Tuning a nanobody against an OmpA family protein

The most distinctive residue at this site is an arginine on a target helix, which meets three side chains of the starting nanobody at once. The same helix face carries leucines and more arginine, with a short strand alongside. The target is an OmpA family protein from Varunaivibrio sulfuroxidans. All structures and outcomes here are computed, so the verdicts reflect predicted interface scores and no measured affinity.

Target sequence: MQVLFPPEQTKIPDDALNALGTLAQRMKGNDALRLQLLAYAGGADLNASKARRLSLSRALSVRSHLIQSGVRSTRIDVRALGDKSSKGDPNRVDITIVER

Starting nanobody (VHH): EVQLVESGGGVVQPGGSLRLSCAASGSTFSLYGMAWYRQAPGKQRELVALIDTDGSTNSADSVKGRFTISRVNAKDTVYLQMNSLRPEDTALYYCYMFRLTRGGFTDYWGQGTLVTVSS

Predicted complex (target, then binder):
């Protein structure tokens, strides 16, 4: 699952909210699941340091929404990868479900 | 035991200013990133501003140029200077402390301080 962000923004787009809500309900129904959030940021005027800070802010925005939707914080892993995306939209958070 | 205590909220007219403070205890403050979140009635909690351990910051687009996050590690305190306040800034403001390590992610929330912007 991916959440796409407009350039330089950290607010979760409204069109992602239903999908995040559905994901949160799936997580509440199965305690063996964990989430991995991989956040990225890119743009012509973003250096690596700024890109990392923006990607961290995006990851924290998505994480806080999932917690508010009832996902335990210890079940959500975060990586802020900045401008290190080699594929896809550089302004995104990738969400992977991992079984433990 | 980690505690975060916010202060500085209140009622202010549009165009006014407030300075929020959050005092941390029970941790090695300098190892943590800090942030402010806000939640208006009927809305999602949103990230307002973030300050990392090296002092670098990021702010939400809606508050850029008006709000400034800062930290004083010697006082275990993070601040949010809010200028040119608007009615849409009315919310419960939460202090947030976090640390991302290879061993995992740790975070703590304050109880919040209320900011009301109205005439």
């Amino acid at each position: 699952m991916q959440v796409l962000f407009p350039p330089e923004q950290t607010k979760i787009p409204d069109d992602a909210l239903n999908a995040l809500g559905t994901l949160a309900q799936r997580m509440k129904g199965n305690d063996a699941l964990r989430l991995q959030l991989l956040a990225y940021a890119g743009g012509a005027d973003l250096n690596a340091s700024k890109a990392r800070r923006l990607s961290l802010s995006r990851a924290l925005s998505v994480r806080s929404h999932l917690i508010q939707s009832g996902v335990r914080s210890t079940r959500i892993d975060v990586r802020a990868l900045g401008d290190k995306s080699s594929k896809g939209d550089p302004n995104r958070v990738d969400i992977t479900i991992v079984e433990r | 035991e980690v505690q975060l205590v916010e202060s500085g909220g209140g009622v202010v007219q549009p165009g006014g200013s407030l300075r929020l403070s959050c005092a941390a205890s029970g941790s090695t403050f300098s190892l943590y990133g800090m942030a402010w979140y806000r939640q208006a009635p009927g809305k999602q909690r949103e990230l307002v501003a973030l300050i990392d351990t090296d002092g670098s910051t990021n702010s939400a687009d809606s508050v850029k140029g008006r709000f400034t996050i800062s930290r004083v590690n010697a006082k275990d305190t993070v601040y949010l200077q809010m200028n040119s306040l608007r009615p849409e800034d009315t919310a419960l403001y939460y202090c947030y402390m976090f640390r991302l390590t290879r061993g995992g992610f740790t975070d703590y929330w304050g109880q919040g301080t209320l900011v009301t912007v109205s005439s």

Numbering runs sequentially along each chain, with no antibody scheme. That arginine is the target's Arg53, held by the binder's Asp52, Asp54 and Ser56 in CDR2. Further along, the target's Leu56 and Leu60 lie against the binder's Leu50, Phe98 and Phe105, and the target's Arg63 meets the binder's Tyr96 and Asp107. Each step makes substitutions in the baseline, the best binder design so far, and is compared with it.

Step 1 combines D54I, Y96F and L100G, and the result is far inferior by the score. No reliable binding pose emerges. Isoleucine gives up the CDR2 salt bridge to the target's Arg53, phenylalanine lacks the hydroxyl that bonded to Arg63, and glycine removes a CDR3 side chain that grazed Val78. The polar losses are plausible causes, but the three effects cannot be separated.

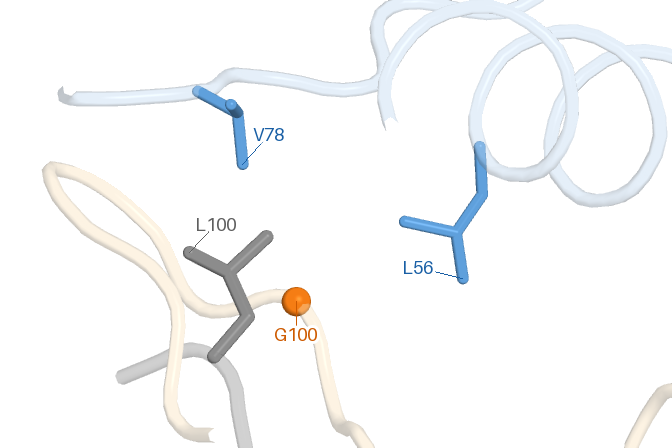
L100G beside the target's Leu56 and Val78, with the old side chain in gray, the new one in orange and target residues in blue. Here and below, any dashes link polar atoms that lie close in one sampled model; a bond that most other predictions lack is treated as absent in the text.

Step 2 tries S56D, which comes out about level by the score. The binder's serine hydrogen-bonded to the target's Arg53, whereas the aspartate only brushes Ser49. The binder's Asp52 also loses its salt bridge to the target's Arg52. An extra acid near arginines sounds attractive, but this one finds no partner, and the baseline stays.

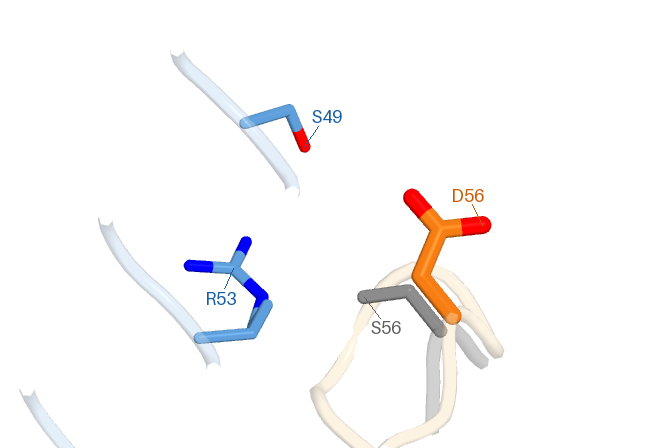
S56D with the target's Ser49 and Arg53.

Step 3, D52R, gives a much poorer predicted binder. The original CDR2 aspartate formed salt bridges with the target's Arg52 and Arg53, and the variant cannot be placed with confidence. The likely reason is that a long cation now faces two arginines where an anion used to balance them.

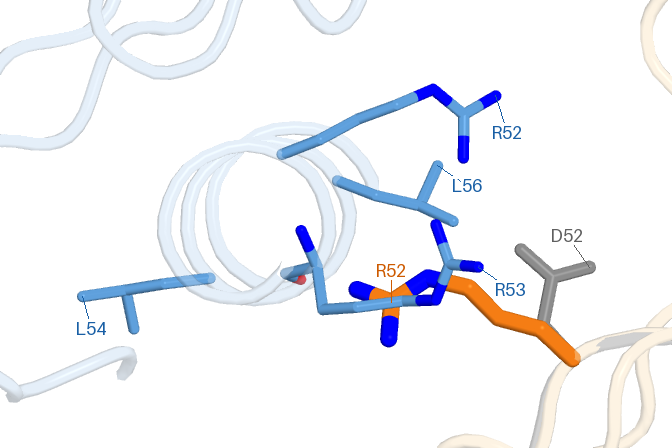
D52R, laid onto the earlier design's pose, with the target's Arg52, Arg53, Leu54 and Leu56.

Step 4 makes D54Y, S56N and N58H together and is inferior by the score. These CDR2 positions supplied a salt bridge and a hydrogen bond to the target's Arg53, plus a hydrogen bond to its Ser57. The new residues can all hydrogen-bond, but none is acidic, and the pose is too uncertain to show what they do.

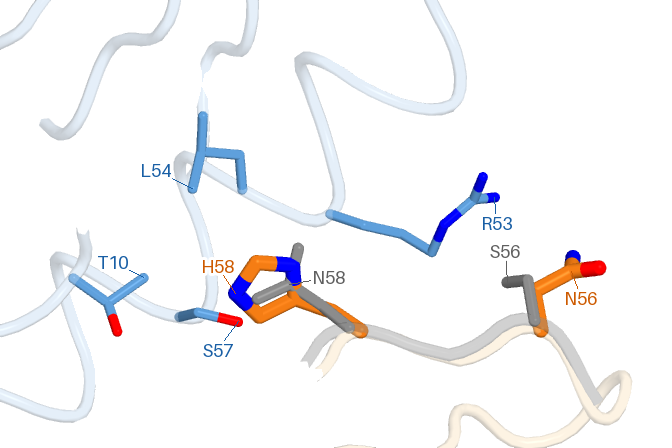
N58H and S56N with the target's Thr10, Arg53, Leu54 and Ser57.

With L50F, step 5 yields a poorer predicted binder. The CDR2 leucine rested against the target's Leu56, and with phenylalanine the pose becomes doubtful. Both are hydrophobic, so I suspect shape: a broad, rigid ring may not fit where a branched aliphatic chain does.

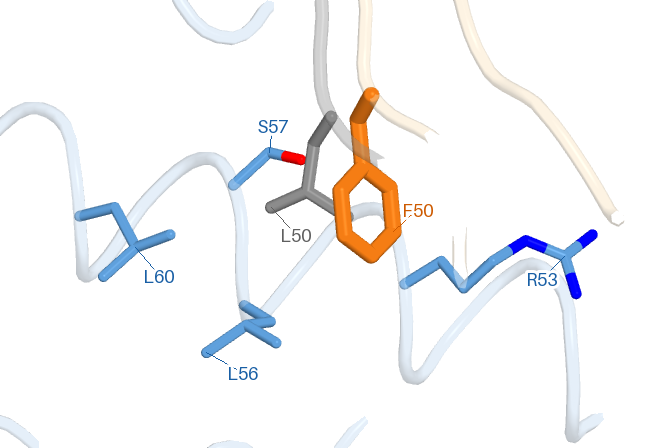
L50F with the target's Arg53, Leu56, Ser57 and Leu60.

Step 6 is F105W, and by the score it is greatly inferior. The phenylalanine in CDR3 lay against the target's Leu60 and Arg63. Tryptophan keeps the aromatic character but yields no dependable pose, suggesting that there is too little room for a second ring.

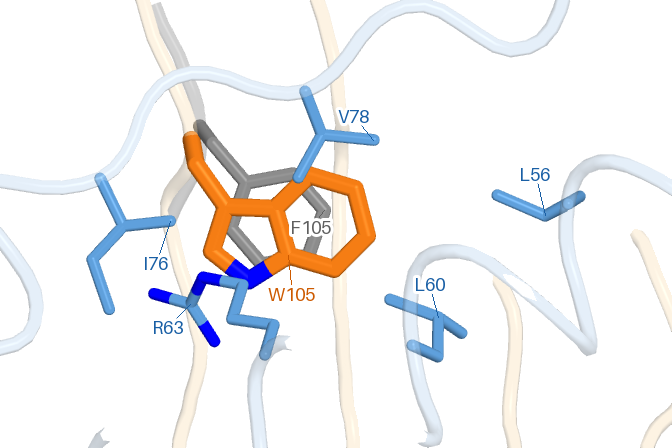
F105W, laid onto the earlier design's pose, with the target's Leu56, Leu60, Arg63, Ile76 and Val78.

In step 7, L50T, F98W and F105V produce a far poorer predicted binder. All three original residues covered the target's Leu56 and Leu60 patch. One becomes smaller and more polar, one grows and one shrinks, and the model no longer settles on a pose. The hydrophobic fit is probably spoiled, though no single substitution can be blamed.

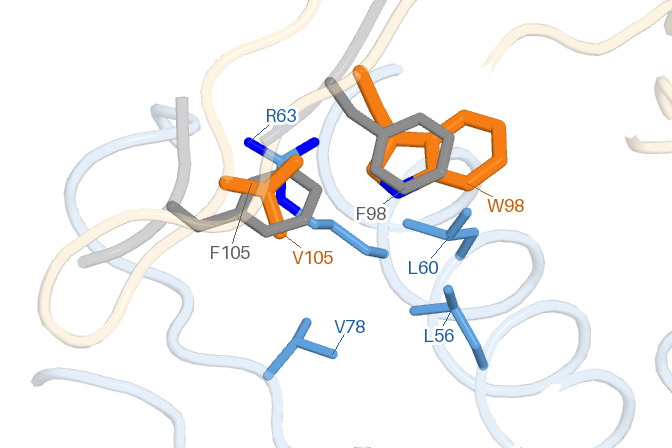
F105V and F98W with the target's Leu56, Leu60, Arg63 and Val78.

Step 8 brings L50G, F98D and D107S, a set that proves far inferior by the score. It strips away the side chain touching the target's Leu56, puts a charge where a ring covered Leu56 and Leu60, and removes the acid paired with Arg63. Any of these could explain the lack of a trustworthy pose.

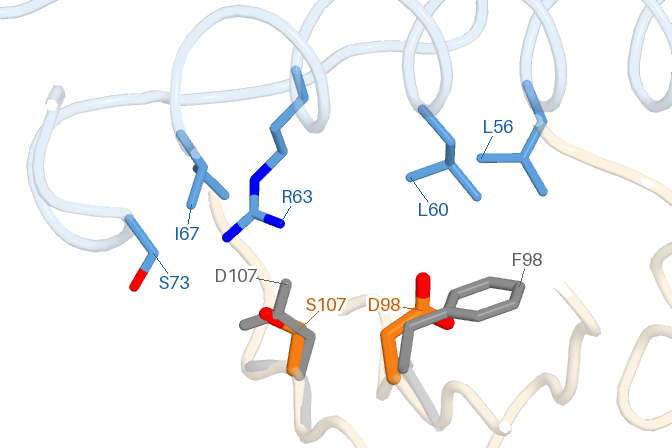
F98D and D107S, laid onto the earlier design's pose, with the target's Leu56, Leu60, Arg63, Ile67 and Ser73.

F105K, in step 9, makes a poorer predicted binder. Lysine replaces the ring that sat on the target's Leu60 and Arg63, and the placement becomes uncertain. Its hydrocarbon stem could offer some packing, but its positive tip presumably suits neither a leucine nor an arginine.

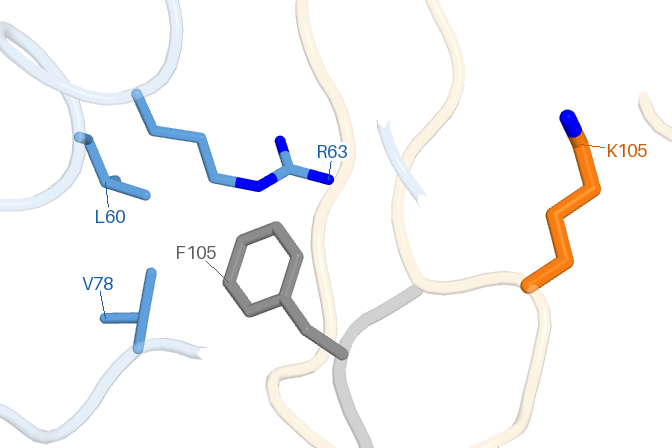
F105K, laid onto the earlier design's pose, with the target's Leu60, Arg63 and Val78.

Step 10 tests N58H alone, and it is inferior by the score. The binder's asparagine hydrogen-bonded to the target's Ser57, while the histidine variant has no secure pose. The bulkier ring may be unable to match the amide's geometry. This substitution could therefore account for step 4, although that does not clear its companions there.

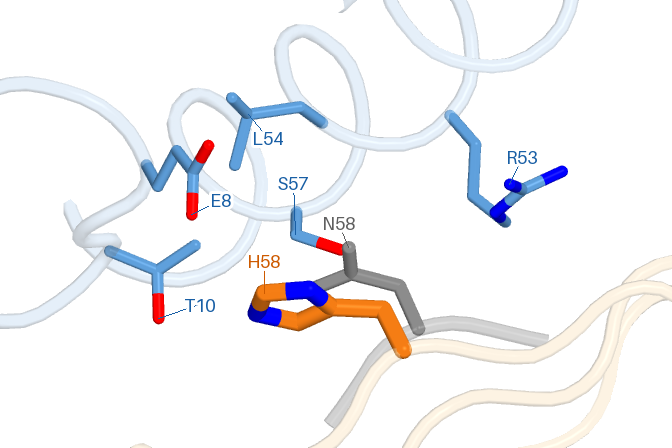
N58H with the target's Glu8, Thr10, Arg53, Leu54 and Ser57.

Step 11 joins L50I, D52Y and D107H, giving a much poorer predicted binder. Again no convincing pose is found. The isoleucine is a conservative change beside the target's Leu56, but the other two remove the acids paired with Arg52, Arg53 and Arg63. Those losses are the likelier cause, though the combination cannot prove it.

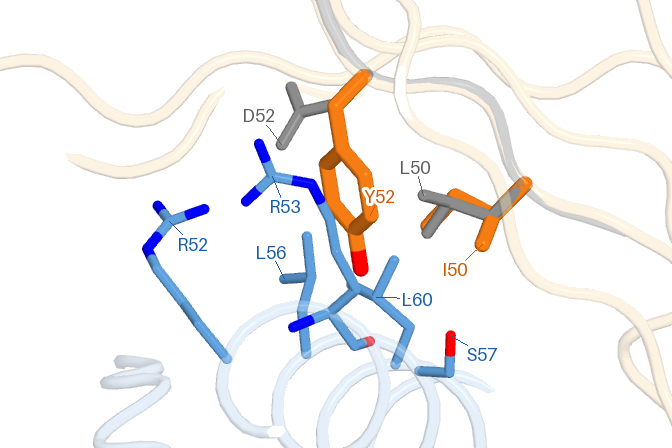
D52Y and L50I, laid onto the earlier design's pose, with the target's Arg52, Arg53, Leu56, Ser57 and Leu60.

Step 12 is S56G, which is far superior by the score and becomes the baseline. The serine's hydrogen bond to the target's Arg53 disappears, glycine makes only glancing contact there, and the binder's Asn58 gains packing against the target's Leu54. These contacts hardly explain so large a gain. Glycine may let the CDR2 turn relax or sit closer to the helix, which could be worth more than one hydrogen bond.

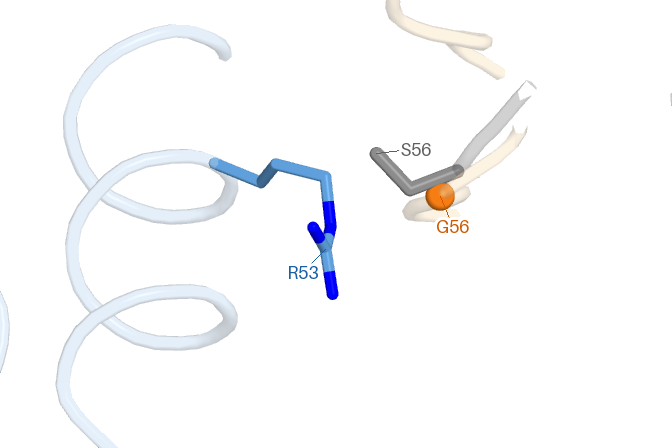
S56G with the target's Arg53.

Step 13 follows with G56R, a far poorer predicted binder. Where glycine left space, the new arginine presses against the target's Arg53 and brings two positive charges close together. The binder's Asn58 also loses its hydrogen bond to the target's Ser57. Repulsion and bulk probably both matter, and the glycine stays.

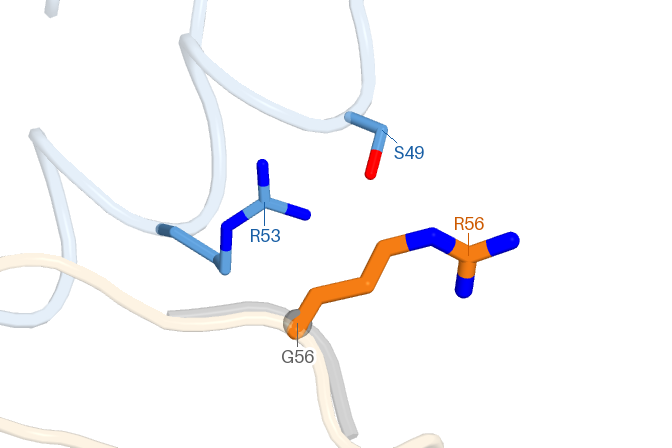
G56R with the target's Ser49 and Arg53.

Step 14 introduces L50I, L100I and F105I, and the trio is superior by the score. The binder's Ile50 keeps contact with the target's Leu56 and adds Arg53. Ile100 packs against the target's Val78, which leucine only skimmed, while Ile105 retains Arg63 but gives up Leu60. The binder's Asn58 also picks up contact with Arg53. Compact, branched side chains seem to fit these surfaces well, but the credit belongs to the group, and all three enter the baseline. L50I was also part of step 11, so a failed combination need not condemn each member.

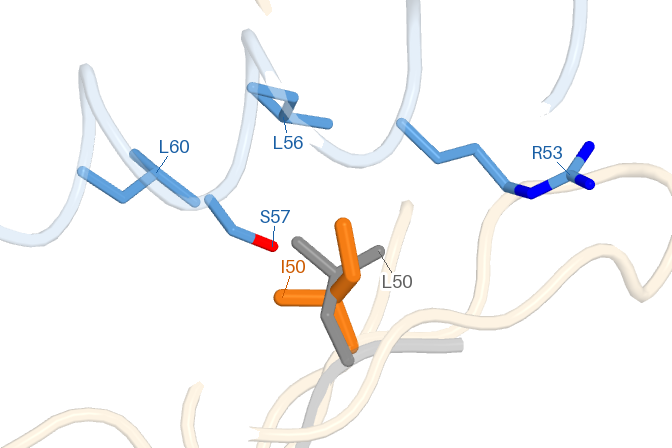
L50I with the target's Arg53, Leu56, Ser57 and Leu60.

In step 15, G104R gives a better predicted binder and is carried forward. The CDR3 glycine scarcely reached the target's Asp77, whereas arginine forms a salt bridge with it. The binder's Gly103 gains a backbone-to-backbone hydrogen bond with the target's Val78, and Ile105 now packs on that valine too. The new charge lies close to the target's Arg34 and Arg100, but the pairing along the strand apparently outweighs that cost. Unlike the arginine in step 13, this one has an acidic partner.

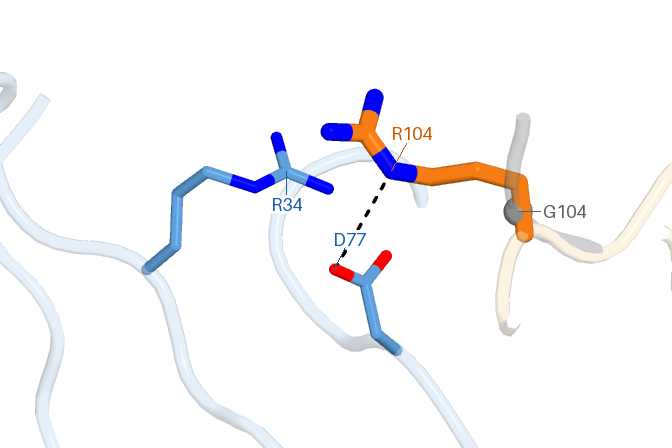
G104R with the target's Arg34 and Asp77.

Step 16, G103S, leaves the score essentially unchanged. Serine keeps the same main-chain hydrogen bond to the target's Val78 that glycine made. That bond needs no side chain, and the hydroxyl seems to add nothing, so the baseline keeps glycine.

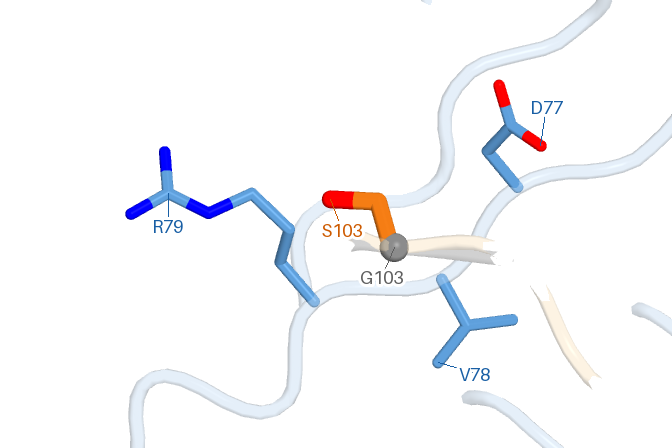
G103S with the target's Asp77, Val78 and Arg79.

Step 17 makes I105G, and the outcome is far inferior by the score. Isoleucine packed against the target's Arg63 and Val78, but glycine merely grazes Arg63. The binder's Ile100 also loses Val78, its Gln44 loses packing on Gln68, and its Asp61 loses a hydrogen bond to the backbone of Thr10. Contacts gained by the binder's Tyr37 with the target's Leu60 and Ser64 do not compensate. Such scattered changes suggest that the whole nanobody shifts once this space between helix and strand is emptied.

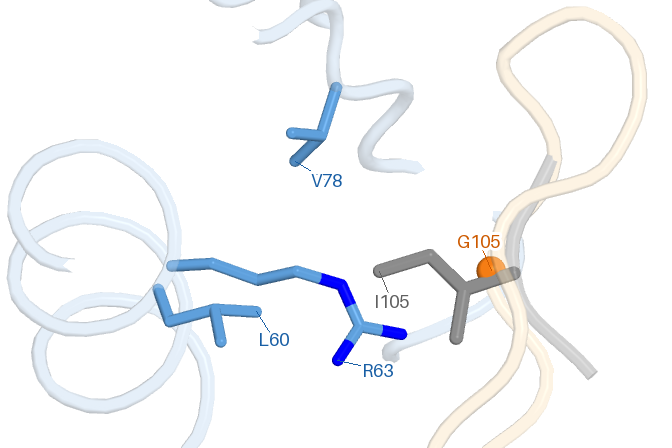
I105G with the target's Leu60, Arg63 and Val78.

With G103A, step 18 is neither a better nor a poorer predicted binder. Alanine keeps the backbone bond to the target's Val78 and adds packing against Asp77 and Arg79. Extra contact does not always help, and as with serine, the main chain appears to do the work. The baseline is unchanged.

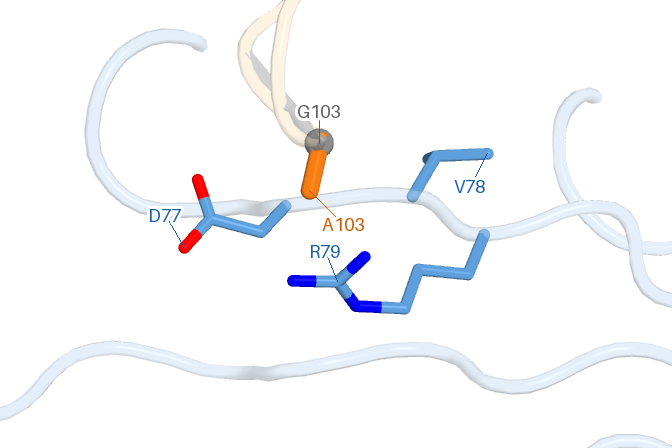
G103A with the target's Asp77, Val78 and Arg79.

Step 19 combines G56Y, T57Q and F98W into a much poorer predicted binder. Its pose is unreliable. Tyrosine fills the space glycine left beside the target's Arg53, glutamine replaces a threonine whose backbone bonded to that arginine, and tryptophan enlarges the ring lying on Leu56 and Leu60. Crowding is a reasonable guess, but none of these was tried alone.

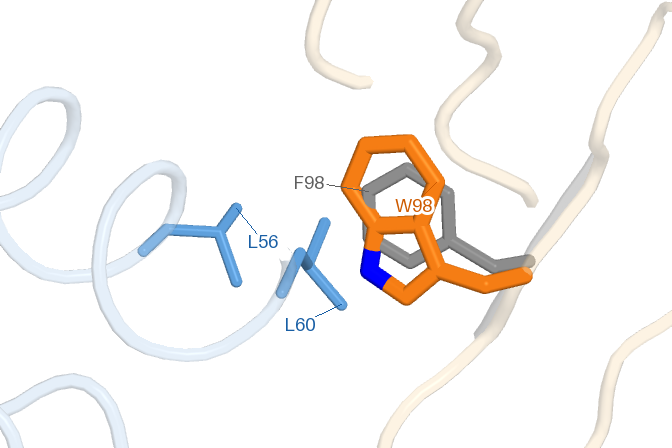
F98W with the target's Leu56 and Leu60.

The best design overall is the one from step 15, carrying L50I, S56G, L100I, G104R and F105I. It is far superior to the start by the score, and its interface is predicted with confidence.

Final nanobody: EVQLVESGGGVVQPGGSLRLSCAASGSTFSLYGMAWYRQAPGKQRELVAIIDTDGGTNSADSVKGRFTISRVNAKDTVYLQMNSLRPEDTALYYCYMFRITRGRITDYWGQGTLVTVSS

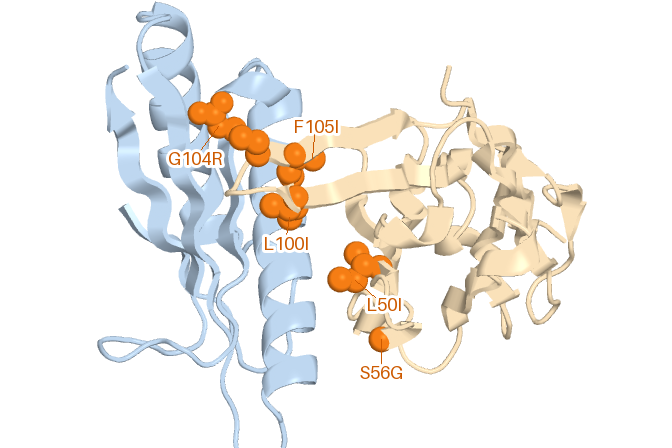
The whole final complex, with the target in pale blue, the binder in pale orange and the side chains that differ from the start as orange spheres.

So what does this target want? Around its Arg53, the predictions favor an acid at binder position 52 and glycine at 56, with Asn58 bonding to the target's Ser57. Arginine at either 52 or 56 is strongly disfavored, and histidine is a poor substitute at 58. At the target's Arg63, the best design keeps the binder's Tyr96 and Asp107, though these were only ever changed in combinations. Its framework residues Gln44 and Arg45 hold the target's His65 and Gln68, while Asp61 and Lys64 reach the loop from Glu8 to Thr10; none of these was varied.

Across the target's Leu56, Leu60 and Val78, the predictions favor hydrophobic side chains of moderate size: Phe98 in the binder, with isoleucines at 50, 100 and 105 as a set. Avoid phenylalanine at 50, and tryptophan, lysine or glycine at 105. Along the strand, they favor a backbone hydrogen bond from binder position 103, where glycine, serine and alanine do about equally well, and an arginine at 104 that can pair with the target's Asp77.